User: The target is an OTU domain-containing protein from Apocrita.

Target sequence: MISTARLRCAEGTFRVHNIYGDGNCMFRAISYILWRNEDEHRYLRSMVVQHVKENWHEYGPFVIAEWNISDRQTYDNYMNMVGTFASELECTVATRMYDMNLSIYREINDRHELKRVFHNHVSSQFATARLLFTGNSDSGHYDVLIPD

Starting minibinder: NRKYEIGLTRARLALAKNGVELDFDWDNLTEADVRRMERIAKGLSPRDRRTINHFAEIYREVMAQ

Predicted starting complex, target first:
Amino acid sequence: MISTARLRCAEGTFRVHNIYGDGNCMFRAISYILWRNEDEHRYLRSMVVQHVKENWHEYGPFVIAEWNISDRQTYDNYMNMVGTFASELECTVATRMYDMNLSIYREINDRHELKRVFHNHVSSQFATARLLFTGNSDSGHYDVLIPD
Amino acid sequence: NRKYEIGLTRARLALAKNGVELDFDWDNLTEADVRRMERIAKGLSPRDRRTINHFAEIYREVMAQ
């Protein structure tokens, strides 16, 4: 669902695609950006988890640091549960797997203005995931920003 | 160094989700920058503090090479 409200920032004007709020929101948002629908969020989650497991020498230390999980199978069981919130690790892995630039925005004072609070530019040839983050760091929500 | 890149991205996302604005040169972080990140992390949730402190460890491992 795309809102008709326009949000402004230094980088342009955007509209919001609201993502369903069920603990899958990071995967839903990226699924929408990649494939223009949220329905592939379970597939995306499974691919990210599999990639982490296959490259445990790289990612395992971050899984341990994040959740004190030192075992591939325990991580798989935990992160593949529907509704388990993605961490910064899964977000980072997803954008690397799918060759995306990433920008995160927050809304300023309900004035229909946005501030970009994170930007990672990898290549001009890559699509840019533009996410709107709301709420607290531990319990927040992602929606997708669409260039107007 | 992929460990450094992954750790830094995680730390930057944690800061961004907390609305923390820093005018660092992220491609050329200094020890002073990392110490400032650690000071900021003390005011954040235990989870976000762990993420940022883990990056600080990685930064120092890389710089000790």

Expert: All structures and binding outcomes here are computer predictions, not measurements.

User: Binder A14, in helix 1, only grazes target E88 and S137. Does the A14I design gain or lose affinity?

Expert: It is predicted to lose affinity. I14 packs against target E88, but binder K17 loses its hydrogen bond to the target's S137 backbone, so the added bulk may disturb its neighbours. The starting design remains the reference, the best so far, on which each new design builds.

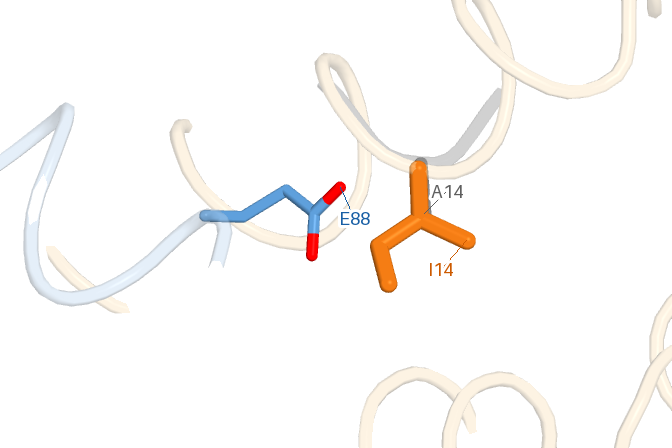
A14I beside target E88, with the old side chain gray, the new one orange and the target blue. The close-ups each come from a single predicted structure, whose polar contacts are dashed; some don't hold up in repeat predictions, and the text doesn't count them.

User: In helix 1, E5 forms a salt bridge with target R96, while R12 lies against target F118 and hydrogen-bonds to the H119 backbone. How does E5L+R12L affect affinity?

Expert: Predicted affinity falls sharply. L12 still meets F118, but L5 finds no steady partner. Leucine can make neither polar link, which probably explains the drop.

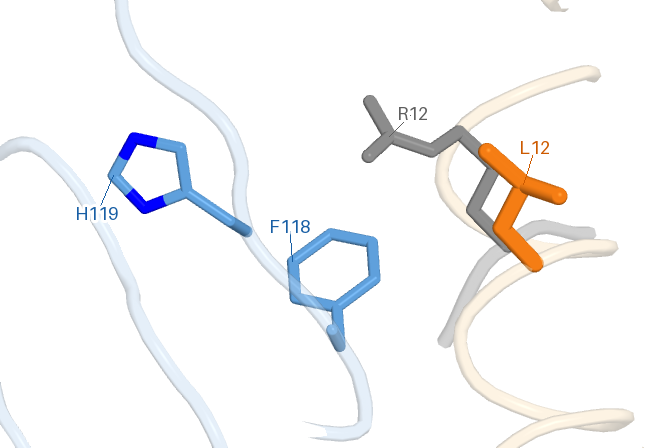
R12L with target F118 and H119.

User: Binder R2 pairs with target E58 near R96, I6 rests on target Y59 and F62, and N18 brushes target S137. Would binding be better or worse after R2N+I6A+N18L?

Expert: Far worse, by prediction, and no reliable bound arrangement emerges. Shrinking I6 may strip away hydrophobic packing, though the other substitutions could contribute.

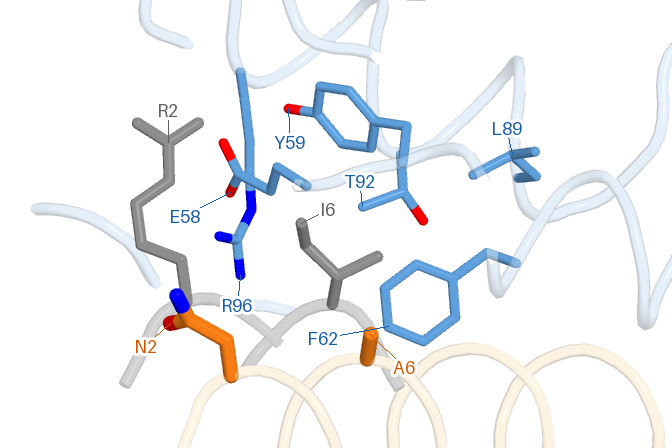
I6A and R2N with target E58, Y59, F62 and R96.

User: Binder L13, in helix 1, sits among target E88, C91, I104 and F118. Changing it along with R2, is R2T+L13M a worse binder than the reference?

Expert: No, it is predicted to bind better. M13 keeps those contacts and also reaches target L102. T2 gives up the salt bridge but still touches target E58, and removes a positive charge near target R96. Fuller packing or reduced repulsion could be responsible. This design becomes the reference.

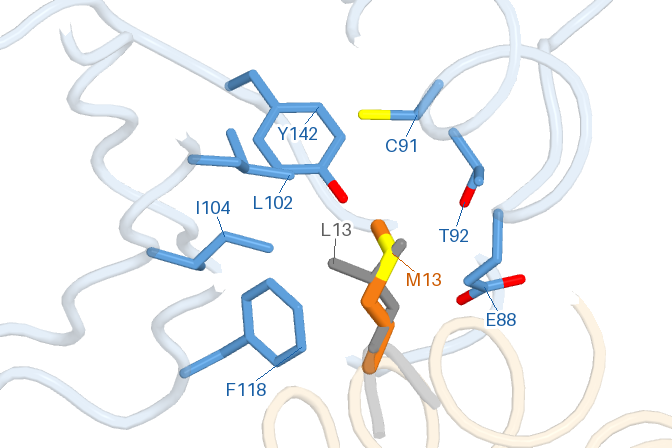
L13M among target E88, C91, L102, I104 and F118.

User: Binder G7, in helix 1, hardly reaches target F62, and M13 occupies that pocket. Does G7A+M13L gain or lose affinity?

Expert: It loses predicted affinity. A7 now packs against F62, while L13 lacks the contacts with target C91 and L102. A less well filled pocket is a plausible cause, but so is the new methyl group shifting the helix.

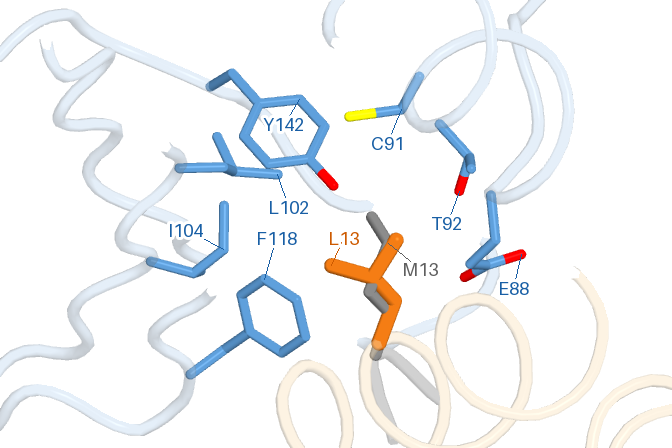
M13L with target C91, L102, I104 and F118.

User: The binder's loop residue E21 pairs with target K115, and R47 in helix 3 with target E66, E88 and D138. What does M13L+E21D+R47K do to affinity?

Expert: It has no discernible computed effect, so the reference stays. D21 keeps its salt bridge, K47 keeps those to E66 and E88, and L13 misses only target L102. Preserving charge and hydrophobic character seems to suffice, and methionine is apparently not essential.

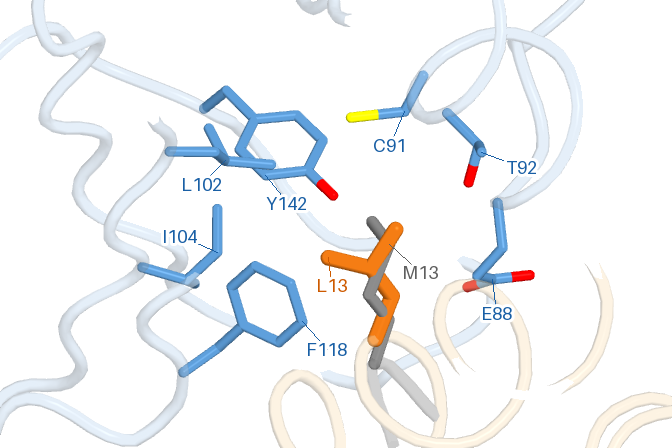
M13L amid target E88, C91, L102 and F118.

User: With binder M13 in its pocket, N18 skimming target S137 and R47 among those acids, would M13H+N18Y+R47V bind better or worse?

Expert: Much worse, in the prediction, with no dependable placement on the target. A polar ring in a mostly hydrophobic pocket, a bulky tyrosine and the loss of a positive charge could each hurt.

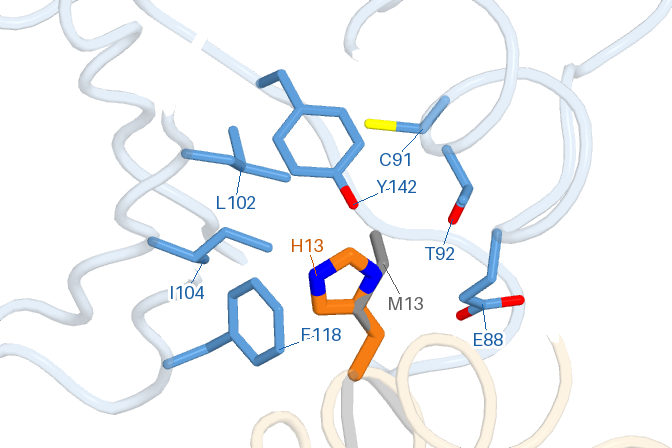
M13H laid onto the reference's pose, with target C91, L102, I104 and F118.

User: In helix 1, A16 touches target V117 and F118. Binder K17 pairs with target E88, packs against F133 and S137, and makes backbone-involving hydrogen bonds with R106 and S137. Is A16L+K17Y+R47A worse than the reference?

Expert: Yes, it is expected to bind far worse, and its position is too uncertain to assign contacts. It removes positive charges facing an acidic surface and adds bulk, either of which may be costly.

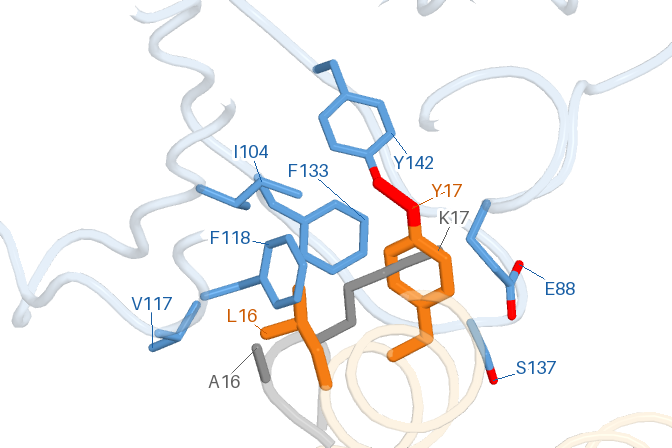
K17Y and A16L with target E88, V117, F118, F133 and S137.

User: R10 in helix 1 lies against target F62, E88 and L89 and pairs with E66. H54 in helix 3 touches target F62 and A65. Does R10W+H54G gain or lose affinity?

Expert: It loses a great deal of predicted affinity and finds no convincing binding mode. Tryptophan may be too broad for the space, while glycine removes a packing side chain and tends to loosen helices.

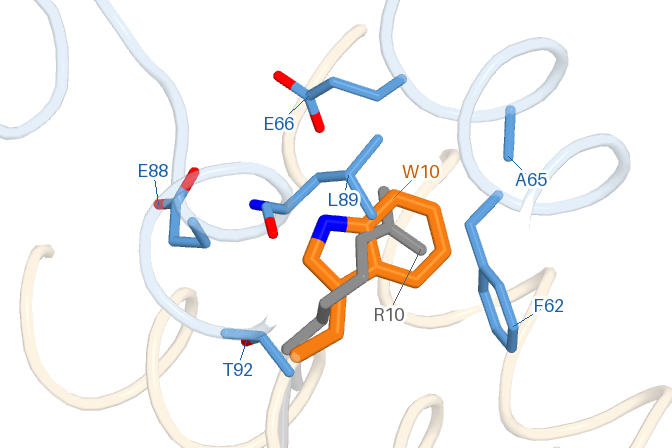
R10W with target F62, E66, E88 and L89.

User: Binder N18 makes only glancing contact with target S137. Evaluate the effect of N18H alone.

Expert: Computed affinity decreases. H18 packs against S137 and hydrogen-bonds to it, but binder S45 and R47 lose their links to target D138. The local gain seems to cost more nearby.

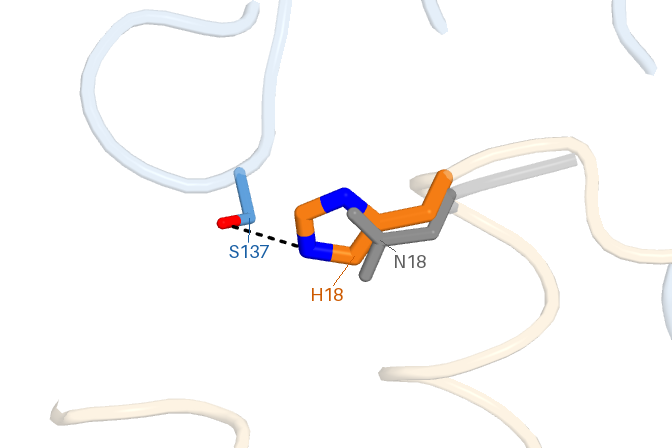
N18H beside target S137.

User: Binder I6 rests on target Y59, F62 and R96, and A16 on target V117 and F118. Would I6E+A16V bind better or worse?

Expert: Far worse, as modelled, with no trustworthy complex. Burying a carboxylate against aromatic rings is a likely penalty, though V16 may add to it.

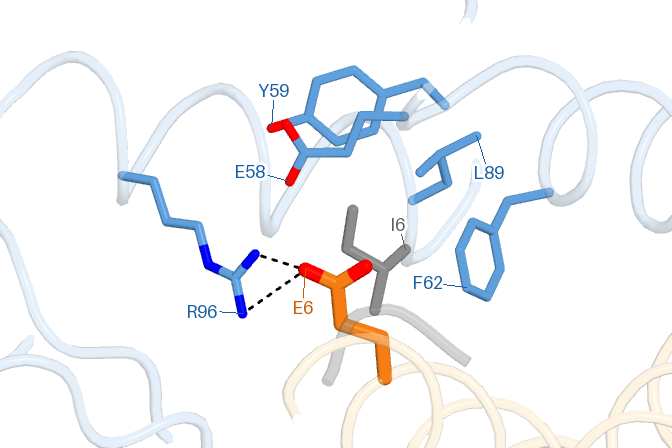
I6E with target E58, Y59, F62 and R96.

User: Binder A16 sits against target V117 and F118, while K17 and E21 pair with target E88 and K115, respectively. Is A16L+K17M+E21P a worse binder than the reference?

Expert: Yes, predicted binding is much worse, and the docking is unresolved. Neither methionine nor proline can form those salt bridges, proline may reshape the loop, and leucine may crowd the target. These possibilities cannot be separated here.

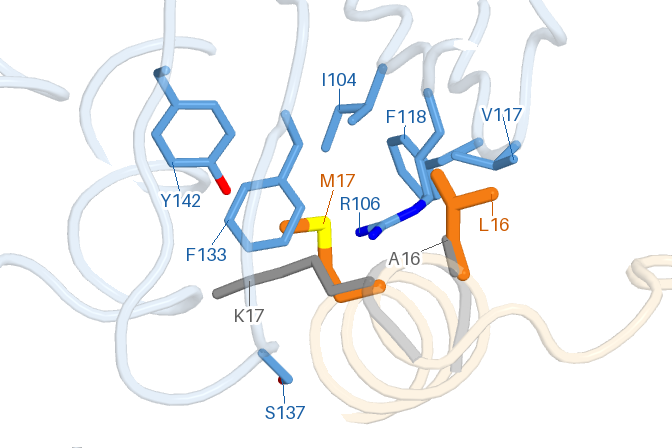
K17M and A16L laid onto the reference's pose, with target V117, F118, F133 and S137.

User: Returning to binder I6, on the aromatic patch, and A16, on the target's strand, does I6V+A16V gain or lose affinity?

Expert: It is predicted to lose affinity. V6 keeps target Y59 and F62 but not R96, and V16 keeps target V117 but not F118. Binder K17 and S45 lose hydrogen bonds, although T2 gains one to R96. Valine may be too small at 6 or too wide at 16. Since this design still docks with V16, glutamate was probably the bigger problem in I6E+A16V.

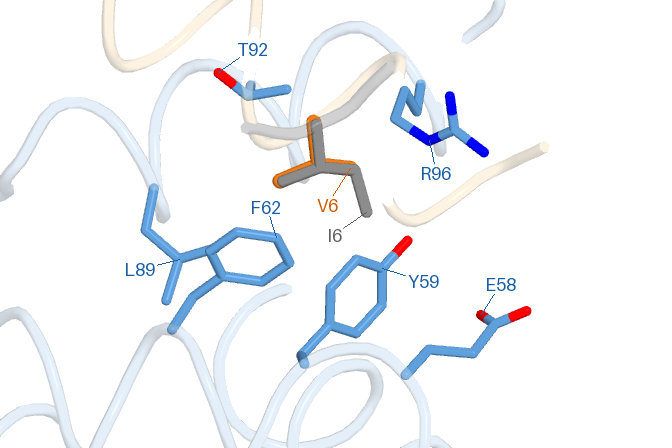
I6V with target Y59, F62 and R96.

User: Binder D48, in helix 3, hydrogen-bonds to target S137 and lies near E88 and D138. How does D48K affect affinity?

Expert: Predicted affinity increases. K48 forms salt bridges with target E66, E88 and D138 and packs against E88 and S137. Reversing the charge likely turns repulsion into attraction. D48K joins R2T+L13M in the reference.

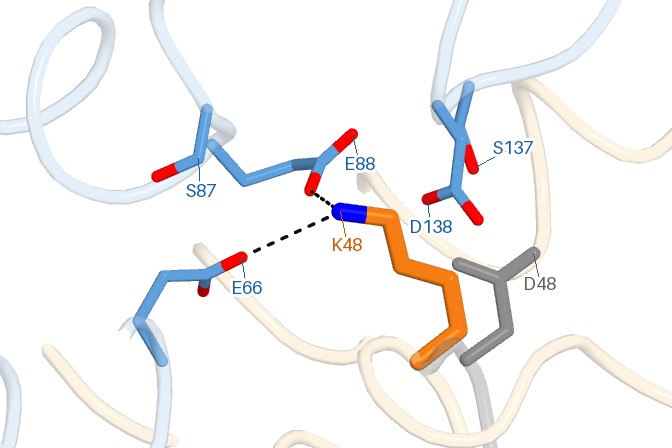
D48K with target E66, E88, S137 and D138.

User: In helix 1, K3 touches target F62, and A14 now meets target E88. Binder R10 has been pairing with target E66 and lying against F62, E88 and L89. Would K3R+R10A+A14I bind better or worse?

Expert: Better, according to the prediction. R3 keeps F62 and I14 keeps E88, while A10 only grazes target E88 and T92. Binder K48 and R50 gain packing against target E66 and A65, respectively, though K48 loses its salt bridge to target D138.

Removing the long arginine may let helix 3 settle closer or make room for I14, which was unfavorable alone in the starting design. The contacts do not reveal which substitution helps. All three enter the reference.

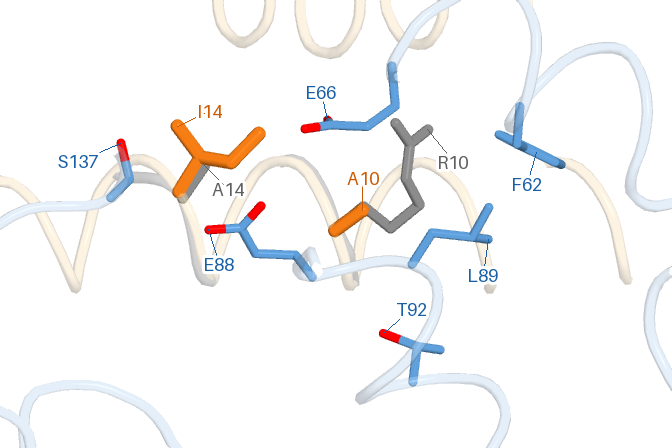
R10A and A14I with target F62, E66, E88 and T92.

User: Binder M13 still contacts target E88, C91, L102, I104 and F118. Is the M13H design worse than the reference?

Expert: Yes, it is expected to bind worse. H13 gains a hydrogen bond to target Y142 but no longer reaches L102, and binder K17 loses packing against target E88 and S137. The pocket seems to prefer a flexible, nonpolar side chain, and M13 stays.

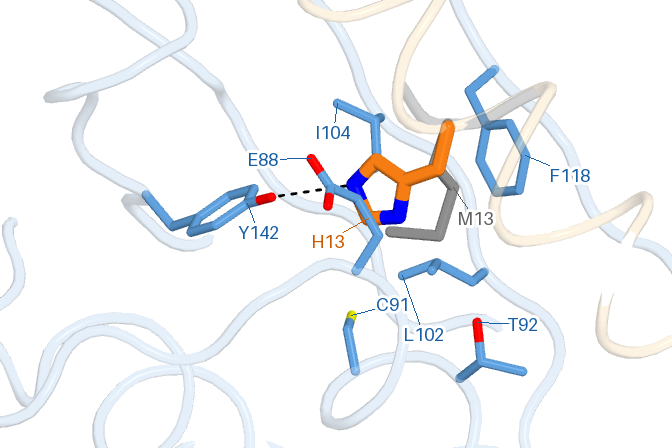
M13H with target E88, L102, I104, F118 and Y142.

User: Which design is best overall?

Expert: The one carrying R2T+K3R+R10A+L13M+A14I+D48K, which is predicted to bind far better than the start, with a confidently modelled interface.

Its sequence: NTRYEIGLTAARMILAKNGVELDFDWDNLTEADVRRMERIAKGLSPRKRRTINHFAEIYREVMAQ

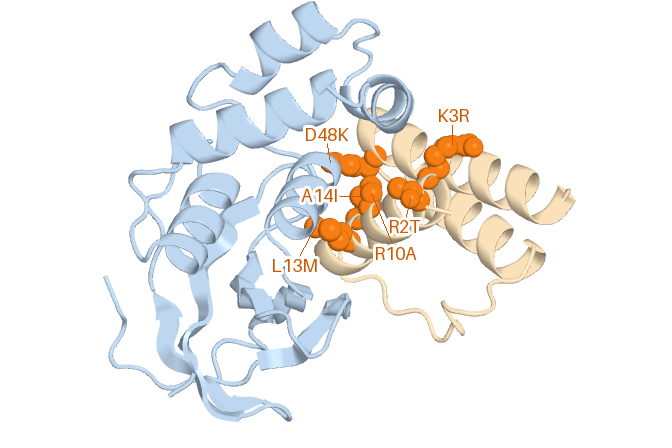
The whole final complex, with the target pale blue, the binder pale orange and the side chains that differ from the start as orange spheres.

User: What does this target want from a binder?

Expert: The predictions favor hydrophobic anchors on helix 1: isoleucine at 6 against target Y59 and F62, and methionine, or in some settings leucine, at 13 in the pocket around target C91, I104 and F118. Alanine seems to suit position 16, although larger residues appear only alongside other substitutions.

They also favor positive charge at binder positions 17, 47 and 48, facing the acidic patch of target E66, E88 and D138, with the clearest evidence at 48. The polar links from binder E5, R12 and an acidic residue at 21 to target R96, H119 and K115 look worth keeping. Position 10 can be small, at least together with binder R3, I14 and K48.

The predictions argue against an acid at binder position 6 or 48, histidine at 13 or 18, and trading several charged contacts for hydrophobic ones at once. They also suggest judging a new contact by what it displaces, since a local gain can come with losses elsewhere.